Mutating a minibinder against a bacteriocin transport accessory protein

The starting design is an 81-residue minibinder that rests its fourth helix and a loop against a bacteriocin transport accessory protein from Erysipelotrichales, possibly a single domain of it. Every structure and binding effect described here is predicted by computer rather than measured.

Target: MRLRYKWLTVLLLALCCGCQAHRAKAEVKEVTIYDVAAMVEEKQSFVVVLTQSMCSSCKDFKTMLSTWEPSQDTILYVVKLEEAAQQEGIVKELFPDFYATPGIYYLKKGAVSDRFSASDYRSCTEAFTAWIKKHE

Starting binder: ELEEIIKKIEKLSGGGIFHDKIDKKKLEKLDEKEIEQYKKLKKELEKFIKENPDKEDQEIAQSYLWDVNMILYIVKKIKEN

The two are predicted to dock like this:
């Protein structure tokens, strides 16, 4: 009787302690295309978002991100291409298939490994979450 | 004046905003007259940026300038192949 009661008490406390889950956070870091080039040279693995302020799909994606809850801690490196005017050669060197914003890429050890696209960036929450999870 | 430059870019591109939806098949079909119109619009944007200090107008113009520069870069690479 007393041994079973004490064991049940310990079990309940262990369950309560294990119920606190870390809530994953998304961080948006604004970087230059030169910062991206350096990360590539260092063979980092990361997600980059190539954007422009006049891009309607980029605005839609930003709206989706404003309420986005990732499945794991996620850093999105954002480049504002208008701040890199005259840098089109370096962008095409790093992302040779890039033609239009948003350019959303996963790089693995300094190499472009995957690209995300959606038909509607405002409503792409589930697709983007799955895409991120695929690479972590 | 920026609005007039933007209208010319959008008319030349076929009614879309290139920074959102660049159609590579359309770029492959550009003739020399259209390419020259993009080059002229590039110079108009550069002049606007140089002469106009308004931060919001400069941001808008820089965004379109980047698109025009990328279009001209891609067209150059297509013609080299």
């Amino acid at each position: 009787m007393r041994l079973r009661y004490k064991w049940l008490t310990v079990l309940l406390l262990a369950l309560c302690c294990g119920c606190q889950a870390h809530r994953a956070k998304a961080e948006v870091k604004e970087v230059t295309i030169y910062d991206v080039a350096a990360m590539v040279e260092e063979k980092q693995s990361f997600v980059v978002v190539l954007t422009q302020s006049m891009c309607s799909s980029c605005k839609d994606f930003k709206t989706m991100l404003s309420t986005w809850e990732p499945s794991q801690d996620t850093i999105l490196y954002v480049v504002k291409l208008e701040e890199a005017a005259q840098q089109e050669g370096i962008v095409k060197e790093l992302f040779p298939d890039f033609y239009a914003t948003p350019g959303i890429y996963y790089l693995k050890k300094g190499a472009v490994s995957d690209r995300f696209s959606a038909s509607d960036y405002r409503s792409c929450t589930e697709a983007f979450t799955a895409w991120i999870k695929k690479h972590e | 004046e920026l609005e007039e430059i933007i209208k010319k870019i959008e008319k030349l591109s076929g009614g879309g905003i290139f920074h959102d939806k660049i159609d590579k098949k359309k770029l492959e079909k550009l003739d020399e007259k259209e390419i020259e119109q993009y080059k002229k619009l590039k110079k108009e944007l550069e002049k606007f940026i140089k002469e106009n200090p308004d931060k919001e107008d400069q941001e808008i113009a820089q965004s379109y300038l980047w698109d025009v520069n990328m279009i001209l870069y891609i067209v150059k690479k297509i013609k080299e192949n």

Along that helix, I60, S63 and Y64 lie against target M54, while S63 and D67 hydrogen-bond to target Q52. W66 meets the target's hydrophobic L81, V91 and F98, and N69, M70 and Y73 gather around its E88. Binder I22, K24 and I74 touch target Y99, and the loop's D20 hydrogen-bonds to target S56.

All mutations are in the binder. Each mutant is built on and compared with the template, the best design so far.

1. Does H19R, at a loop residue that grazes target M54, C55, A100 and T101, improve predicted affinity? No, it is about equal, and the template stays. Arginine lies against target M54 and C55 and hydrogen-bonds to the M54 backbone, while binder F18 reaches target Y99 and T101. These added contacts bring no clear benefit.

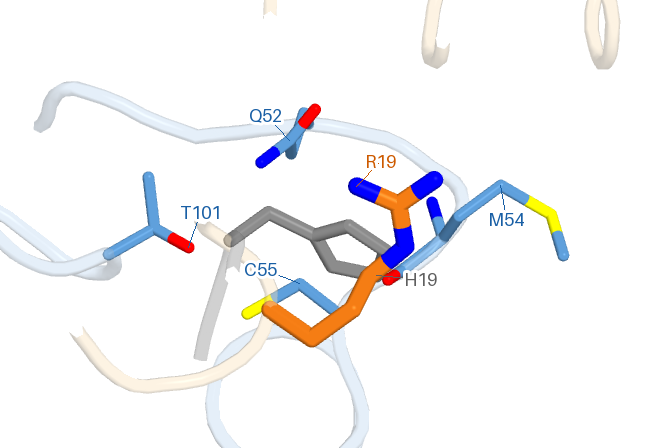
H19R near target Q52, M54, C55 and T101, with the old side chain gray, the new one orange and the target's residues blue. In every panel, a dashed line is a polar contact in that particular model; a bond that most other predictions lack is treated as absent in the text.

2. Should H19Y/Y73Q, changing that histidine and a helix 4 tyrosine resting on target E88, G89 and K92, bind worse than the template? Yes, it is predicted to, and it is dropped. The binder cannot be placed reliably. Losing the ring at 73 or enlarging the one at 19 could be responsible.

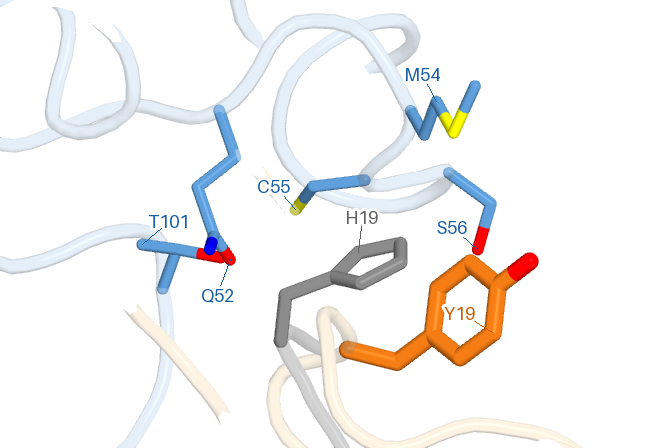
H19Y near target Q52, M54, C55, S56 and T101.

3. D20 hydrogen-bonds to target S56, and L65 has no lasting contact. Is it true that D20N/L65F would impair recognition? No, predicted recognition holds steady, and the template stays. N20 lets go of the target, while F65 meets target A85 and Q86 and binder F18 meets target F98 and Y99. New packing may offset the lost bond.

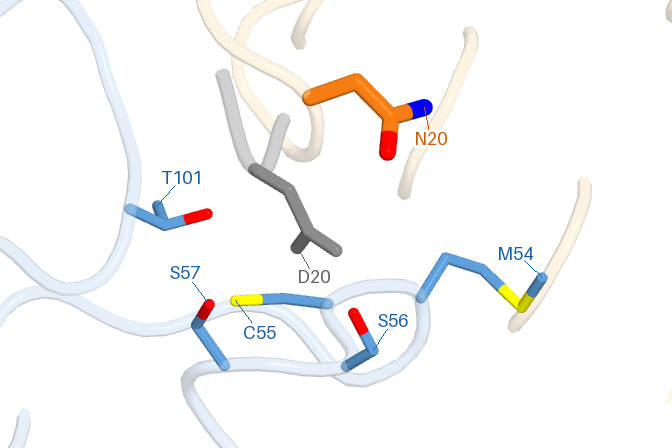
D20N near target M54, C55, S56, S57 and T101.

4. Q62 brushes target E82 and A85, and I74 rests on target Y99. In what direction, if any, would Q62K/I74V move binding? Upward, by prediction, so this becomes the template. V74 keeps the Y99 contact, and K62 only skims E82. Lysine may suit that acidic neighbor, but neither mutation is tested alone.

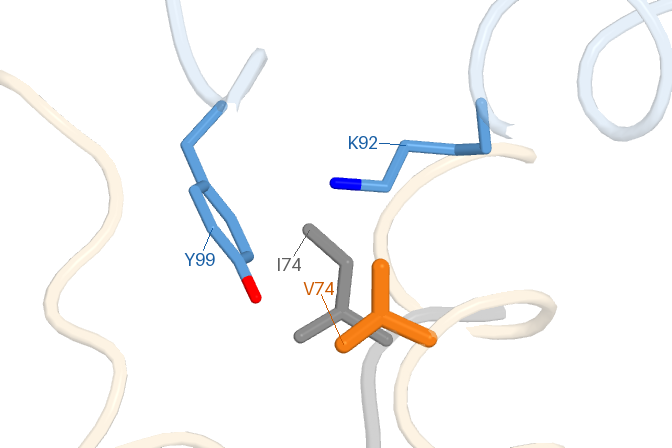
I74V near target K92 and Y99.

5. E59 sits against target S53, close to the like charge of target E82. How would E59D change engagement? It weakens predicted engagement and is discarded. No dependable binding arrangement emerges. Aspartate keeps the negative charge on a shorter side chain, so it may lose the reach to S53 without relieving the repulsion.

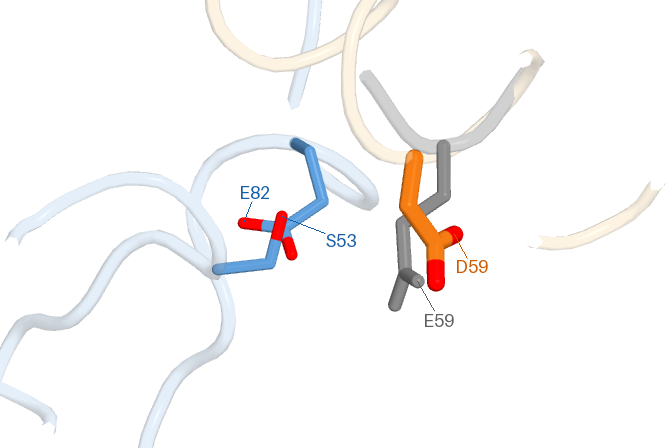
E59D near target S53 and E82.

6. I60 now just grazes target M54, and N69 lies against target E88 and hydrogen-bonds to it. Does I60L/N69Q give better affinity? No, predicted affinity is far poorer, and the template stays. The binder's position becomes uncertain. The longer glutamine may misplace the amide that bonded to E88, though leucine could share the blame.

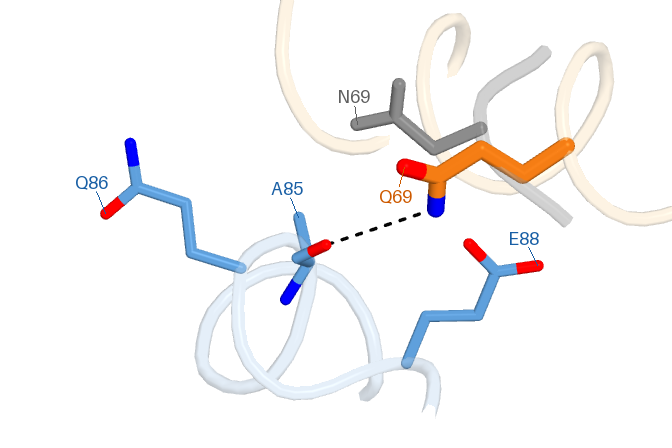
N69Q near target A85, Q86 and E88.

7. Should Y73H, replacing the ring that covers target E88, G89 and K92, bind worse? Yes, it is expected to, and it is set aside. The modelled complex is too uncertain to read contacts from. On this template, the smaller, more polar ring may cover that surface too poorly.

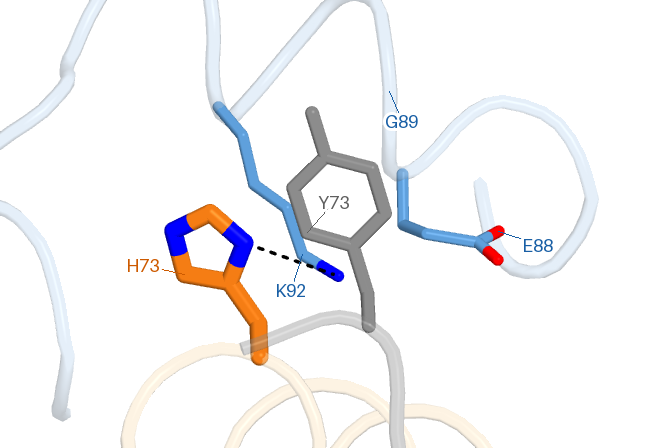
Y73H near target E88, G89 and K92.

8. W66 now presses on target L81, A84, E88 and V91. Is it true that W66V would impair recognition? No, predicted recognition improves, and this becomes the template. Valine sits on target L81 and A85. Binder H19 gains a hydrogen bond to the target's M54 backbone, S63 one to its E82, and K42 a salt bridge to its E88, while binder K21 and M70 leave target A100 and E88, respectively. Removing bulk seems to let the binder settle differently.

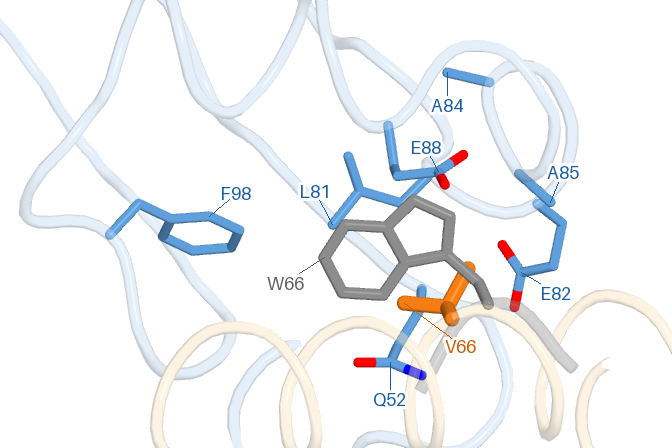
W66V near target Q52, L81, E82, A84, A85, E88 and F98.

9. Which way, if any, would binding move with K42V, at the helix 3 lysine paired with target E88? Neither way, by prediction, so K42 stays. Valine makes no lasting contact and binder N69 loses a bond to the target's A85 backbone, but binder E59 pairs with target K80. The original salt bridge appears dispensable, or else compensated.

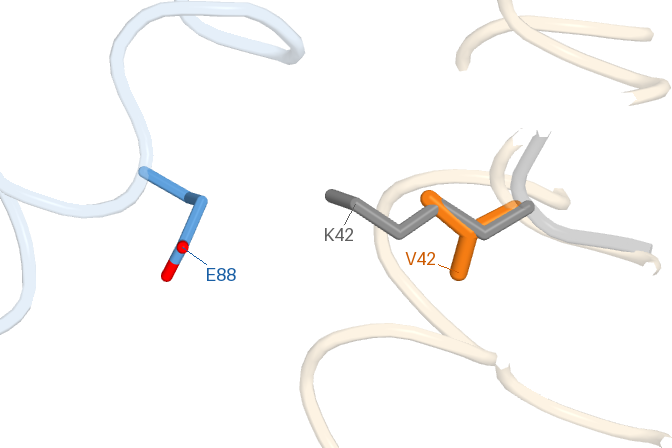
K42V near target E88.

10. How would I22K, at a loop residue lying on target Y99, change engagement? Predicted engagement is essentially unchanged, and I22 stays. Lysine hardly reaches Y99. Among other shifts, binder H19 loses its bond to target T101, D20 trades the target's S56 backbone for S57, and Y73 meets target P96. The isoleucine's contact probably contributes little.

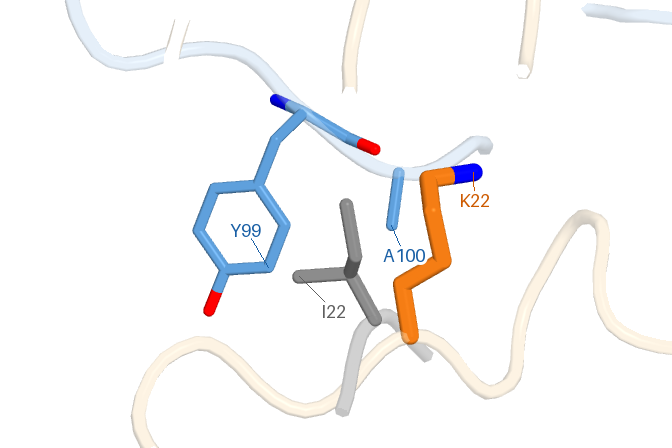
I22K near target Y99 and A100.

11. M70 now nestles against target F98 and Y99. Does M70I give better affinity? No, predicted affinity is about equal, and M70 stays. Isoleucine touches both rings too, suggesting that either hydrophobic side chain serves. In the loop, H19 leaves target M54 and C55 while D20 bonds to target S57.

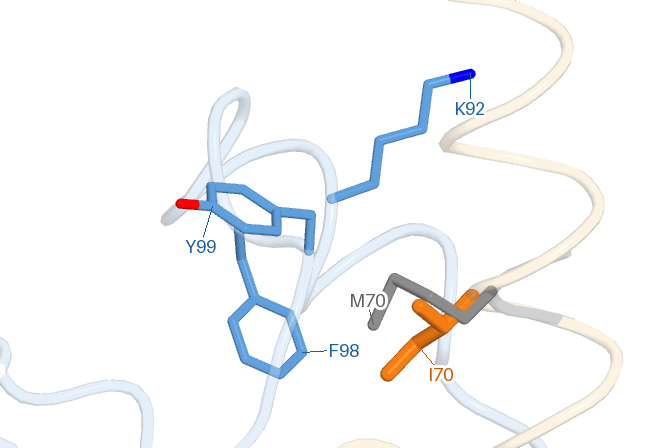
M70I near target K92, F98 and Y99.

12. Should K24L, at a helix 2 lysine leaning on target Y99, bind worse? No, predicted binding is about the same, and the template stays. Leucine has no persistent contact with the target, so this position seems peripheral.

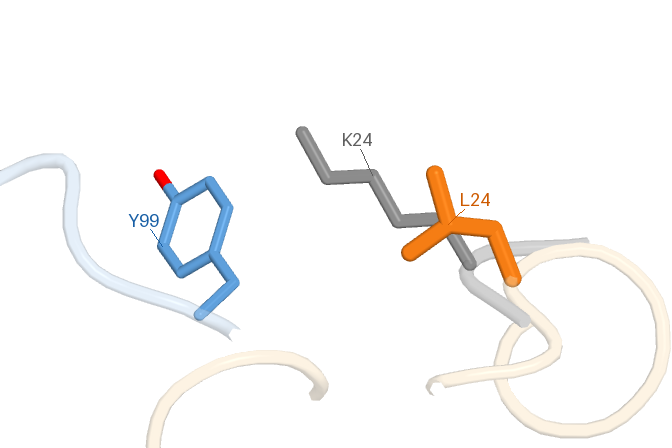
K24L near target Y99.

13. F18 has no regular partner, K21 skims target A100, and D67 hydrogen-bonds to target Q52. Is it true that F18Y/K21R/D67E would impair recognition? Yes, in the prediction, and all three are dropped. Y18 meets target M54, R21 makes no lasting contact, and E67 merely brushes M54. Binder H19 leaves target M54 and C55, though D20 gains target S57. Glutamate may be too long to keep the Q52 bond, but its effect is not isolated.

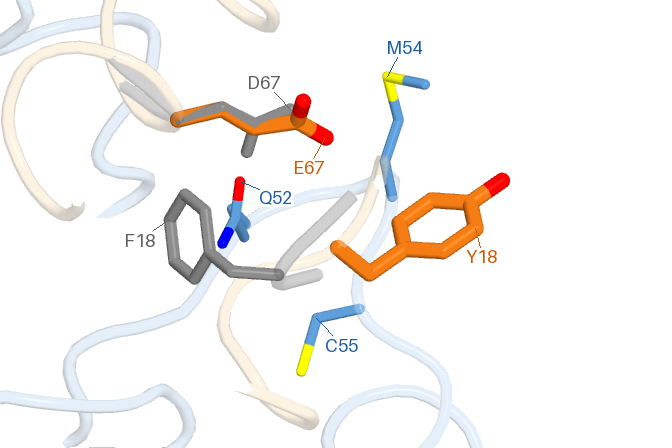
F18Y and D67E near target Q52, M54 and C55, with the old binder laid onto the new pose.

14. In what direction, if any, would V74P move binding, given that the valine rests on target Y99? Downward, by prediction, so V74 stays. Proline only grazes target K92, and binder Y73 loses both its contact with target Y99 and its bond to the target's P96 backbone. Lacking a backbone NH, proline probably distorts helix 4.

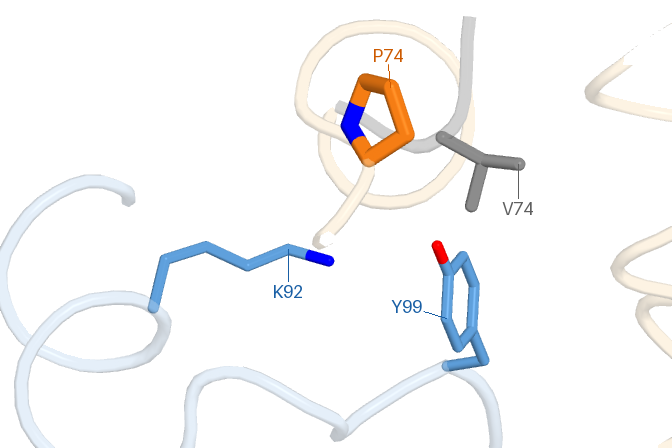
V74P near target K92 and Y99.

15. S63 touches target M54 and hydrogen-bonds to target E82, and M70 lies on target F98 and Y99. How would S63Y/M70F change engagement? It greatly weakens predicted engagement and is rejected. No convincing placement is found. Either new ring could crowd the interface, and the step up from serine is especially large.

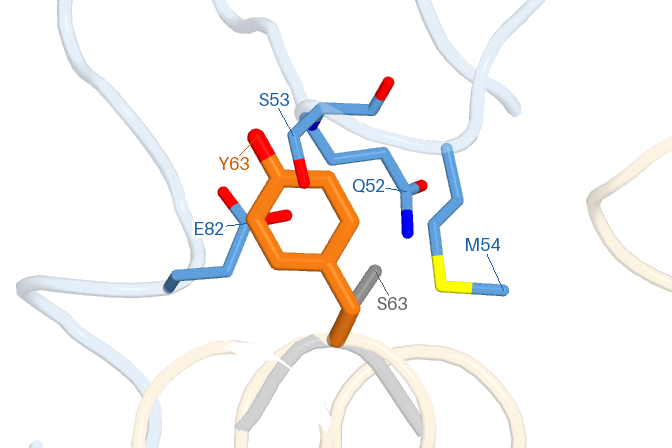
S63Y near target Q52, S53, M54 and E82, with the mutant laid onto the earlier design's pose.

16. H19 now hydrogen-bonds to target Q52, M54 and T101, while Y73 touches target K92 and Y99 and bonds to the target's P96 backbone. Does H19R/Y73D give better affinity? No, predicted affinity is far poorer, and the template stays. The binder has no trustworthy position. Losing the ring at 73 is the likelier cause, since H19R alone was tolerated, albeit on an earlier template.

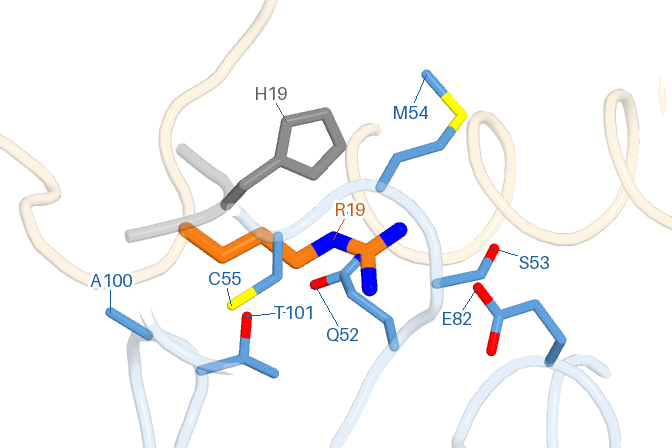
H19R near target Q52, S53, M54, C55, E82, A100 and T101, with the mutant laid onto the earlier design's pose.

17. Should S63N, at the serine that touches target M54 and bonds to target E82, bind worse? No, it is predicted to bind far better and becomes the template. N63 hydrogen-bonds to target S53 and the M54 backbone, and through its own backbone to target Q52. Binder V66 and Y73 gain contacts with target Q52 and P96, respectively, and D20 trades the target's S56 backbone for S57. A compact amide, both donor and acceptor, seems well matched to this target loop.

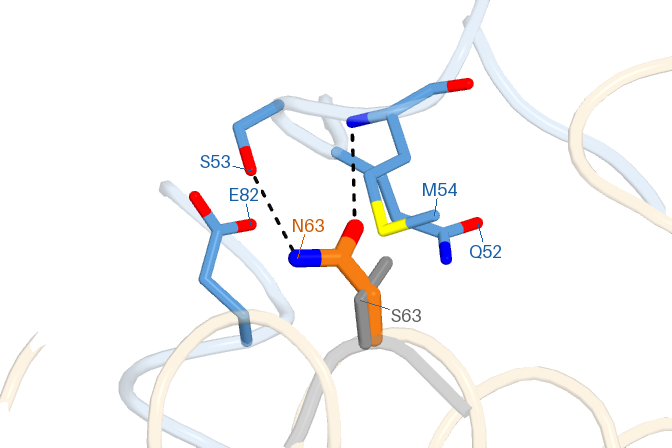
S63N near target Q52, S53, M54 and E82.

18. Y73 now rests on target K92, P96 and Y99 and bonds to the P96 backbone. Is it true that Y73H would impair recognition here? No, predicted recognition stays steady, and Y73 remains. Histidine keeps K92 and the backbone bond, binder K77 also bonds to that backbone, and D20 meets target C55. Unlike in mutant 7, the smaller ring suffices, perhaps because the rest of the interface is better anchored.

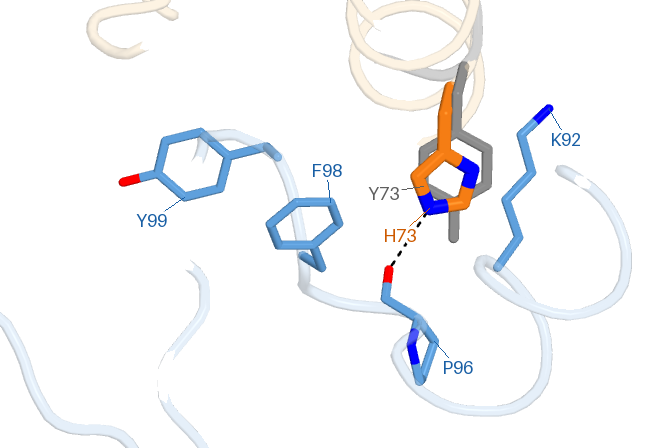
Y73H near target K92, P96, F98 and Y99.

19. H19 contacts target Q52, M54, C55 and T101, D67 bonds to target Q52, and V74 touches target Y99. Which way, if any, would H19L/D67N/V74I move binding? Upward, by prediction, and all three are kept. L19 rests on T101 alone, while N67 and I74 retain their partners. Binder D20 gains target C55 and the S56 backbone, N63 bonds to Q52 by side chain instead of backbone, and I22 and K24 leave Y99. The polar contacts may be better arranged, but no single mutation can be credited.

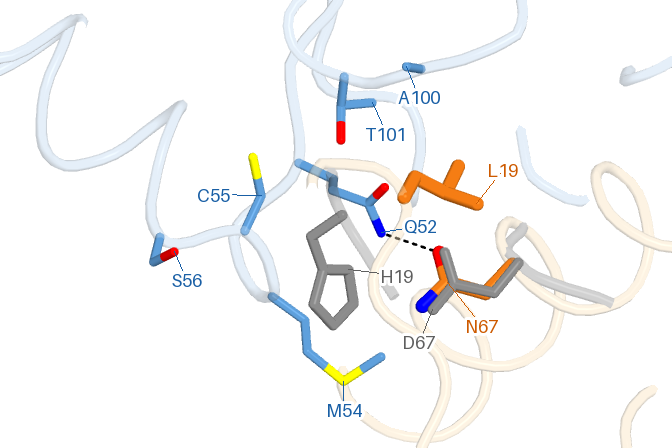
H19L and D67N near target Q52, M54, C55, S56, A100 and T101.

Mutant 19 is the best design overall, with a confidently modelled interface and far better predicted binding than the start. It carries H19L/Q62K/S63N/W66V/D67N, and position 74 is isoleucine again.

Final binder: ELEEIIKKIEKLSGGGIFLDKIDKKKLEKLDEKEIEQYKKLKKELEKFIKENPDKEDQEIAKNYLVNVNMILYIVKKIKEN

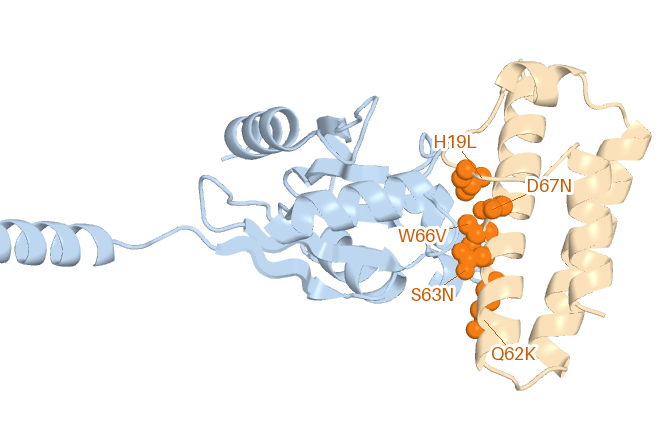
The final complex, with the target pale blue, the binder pale orange and side chains that differ from the start as orange spheres.

The predictions favor compact polar side chains facing the target's stretch from Q52 to S57. Asparagine at binder position 63 has the clearest support, joined by asparagine or aspartate at 67 and aspartate at 20. Against target L81 and A85, they favor valine over tryptophan at 66. Around target K92, F98 and Y99, they favor methionine or isoleucine at 70, a ring at 73 (tyrosine most dependably) and isoleucine or valine at 74. E59 and N69 look worth keeping, whereas 22, 24 and 42 each tolerate a change.

The predictions disfavor proline at 74 and a shortened acid at 59. With less certainty, because these came alongside other mutations, they also argue against aromatic bulk at 63 and 70, longer side chains at 67 and 69, and losing the ring at 73.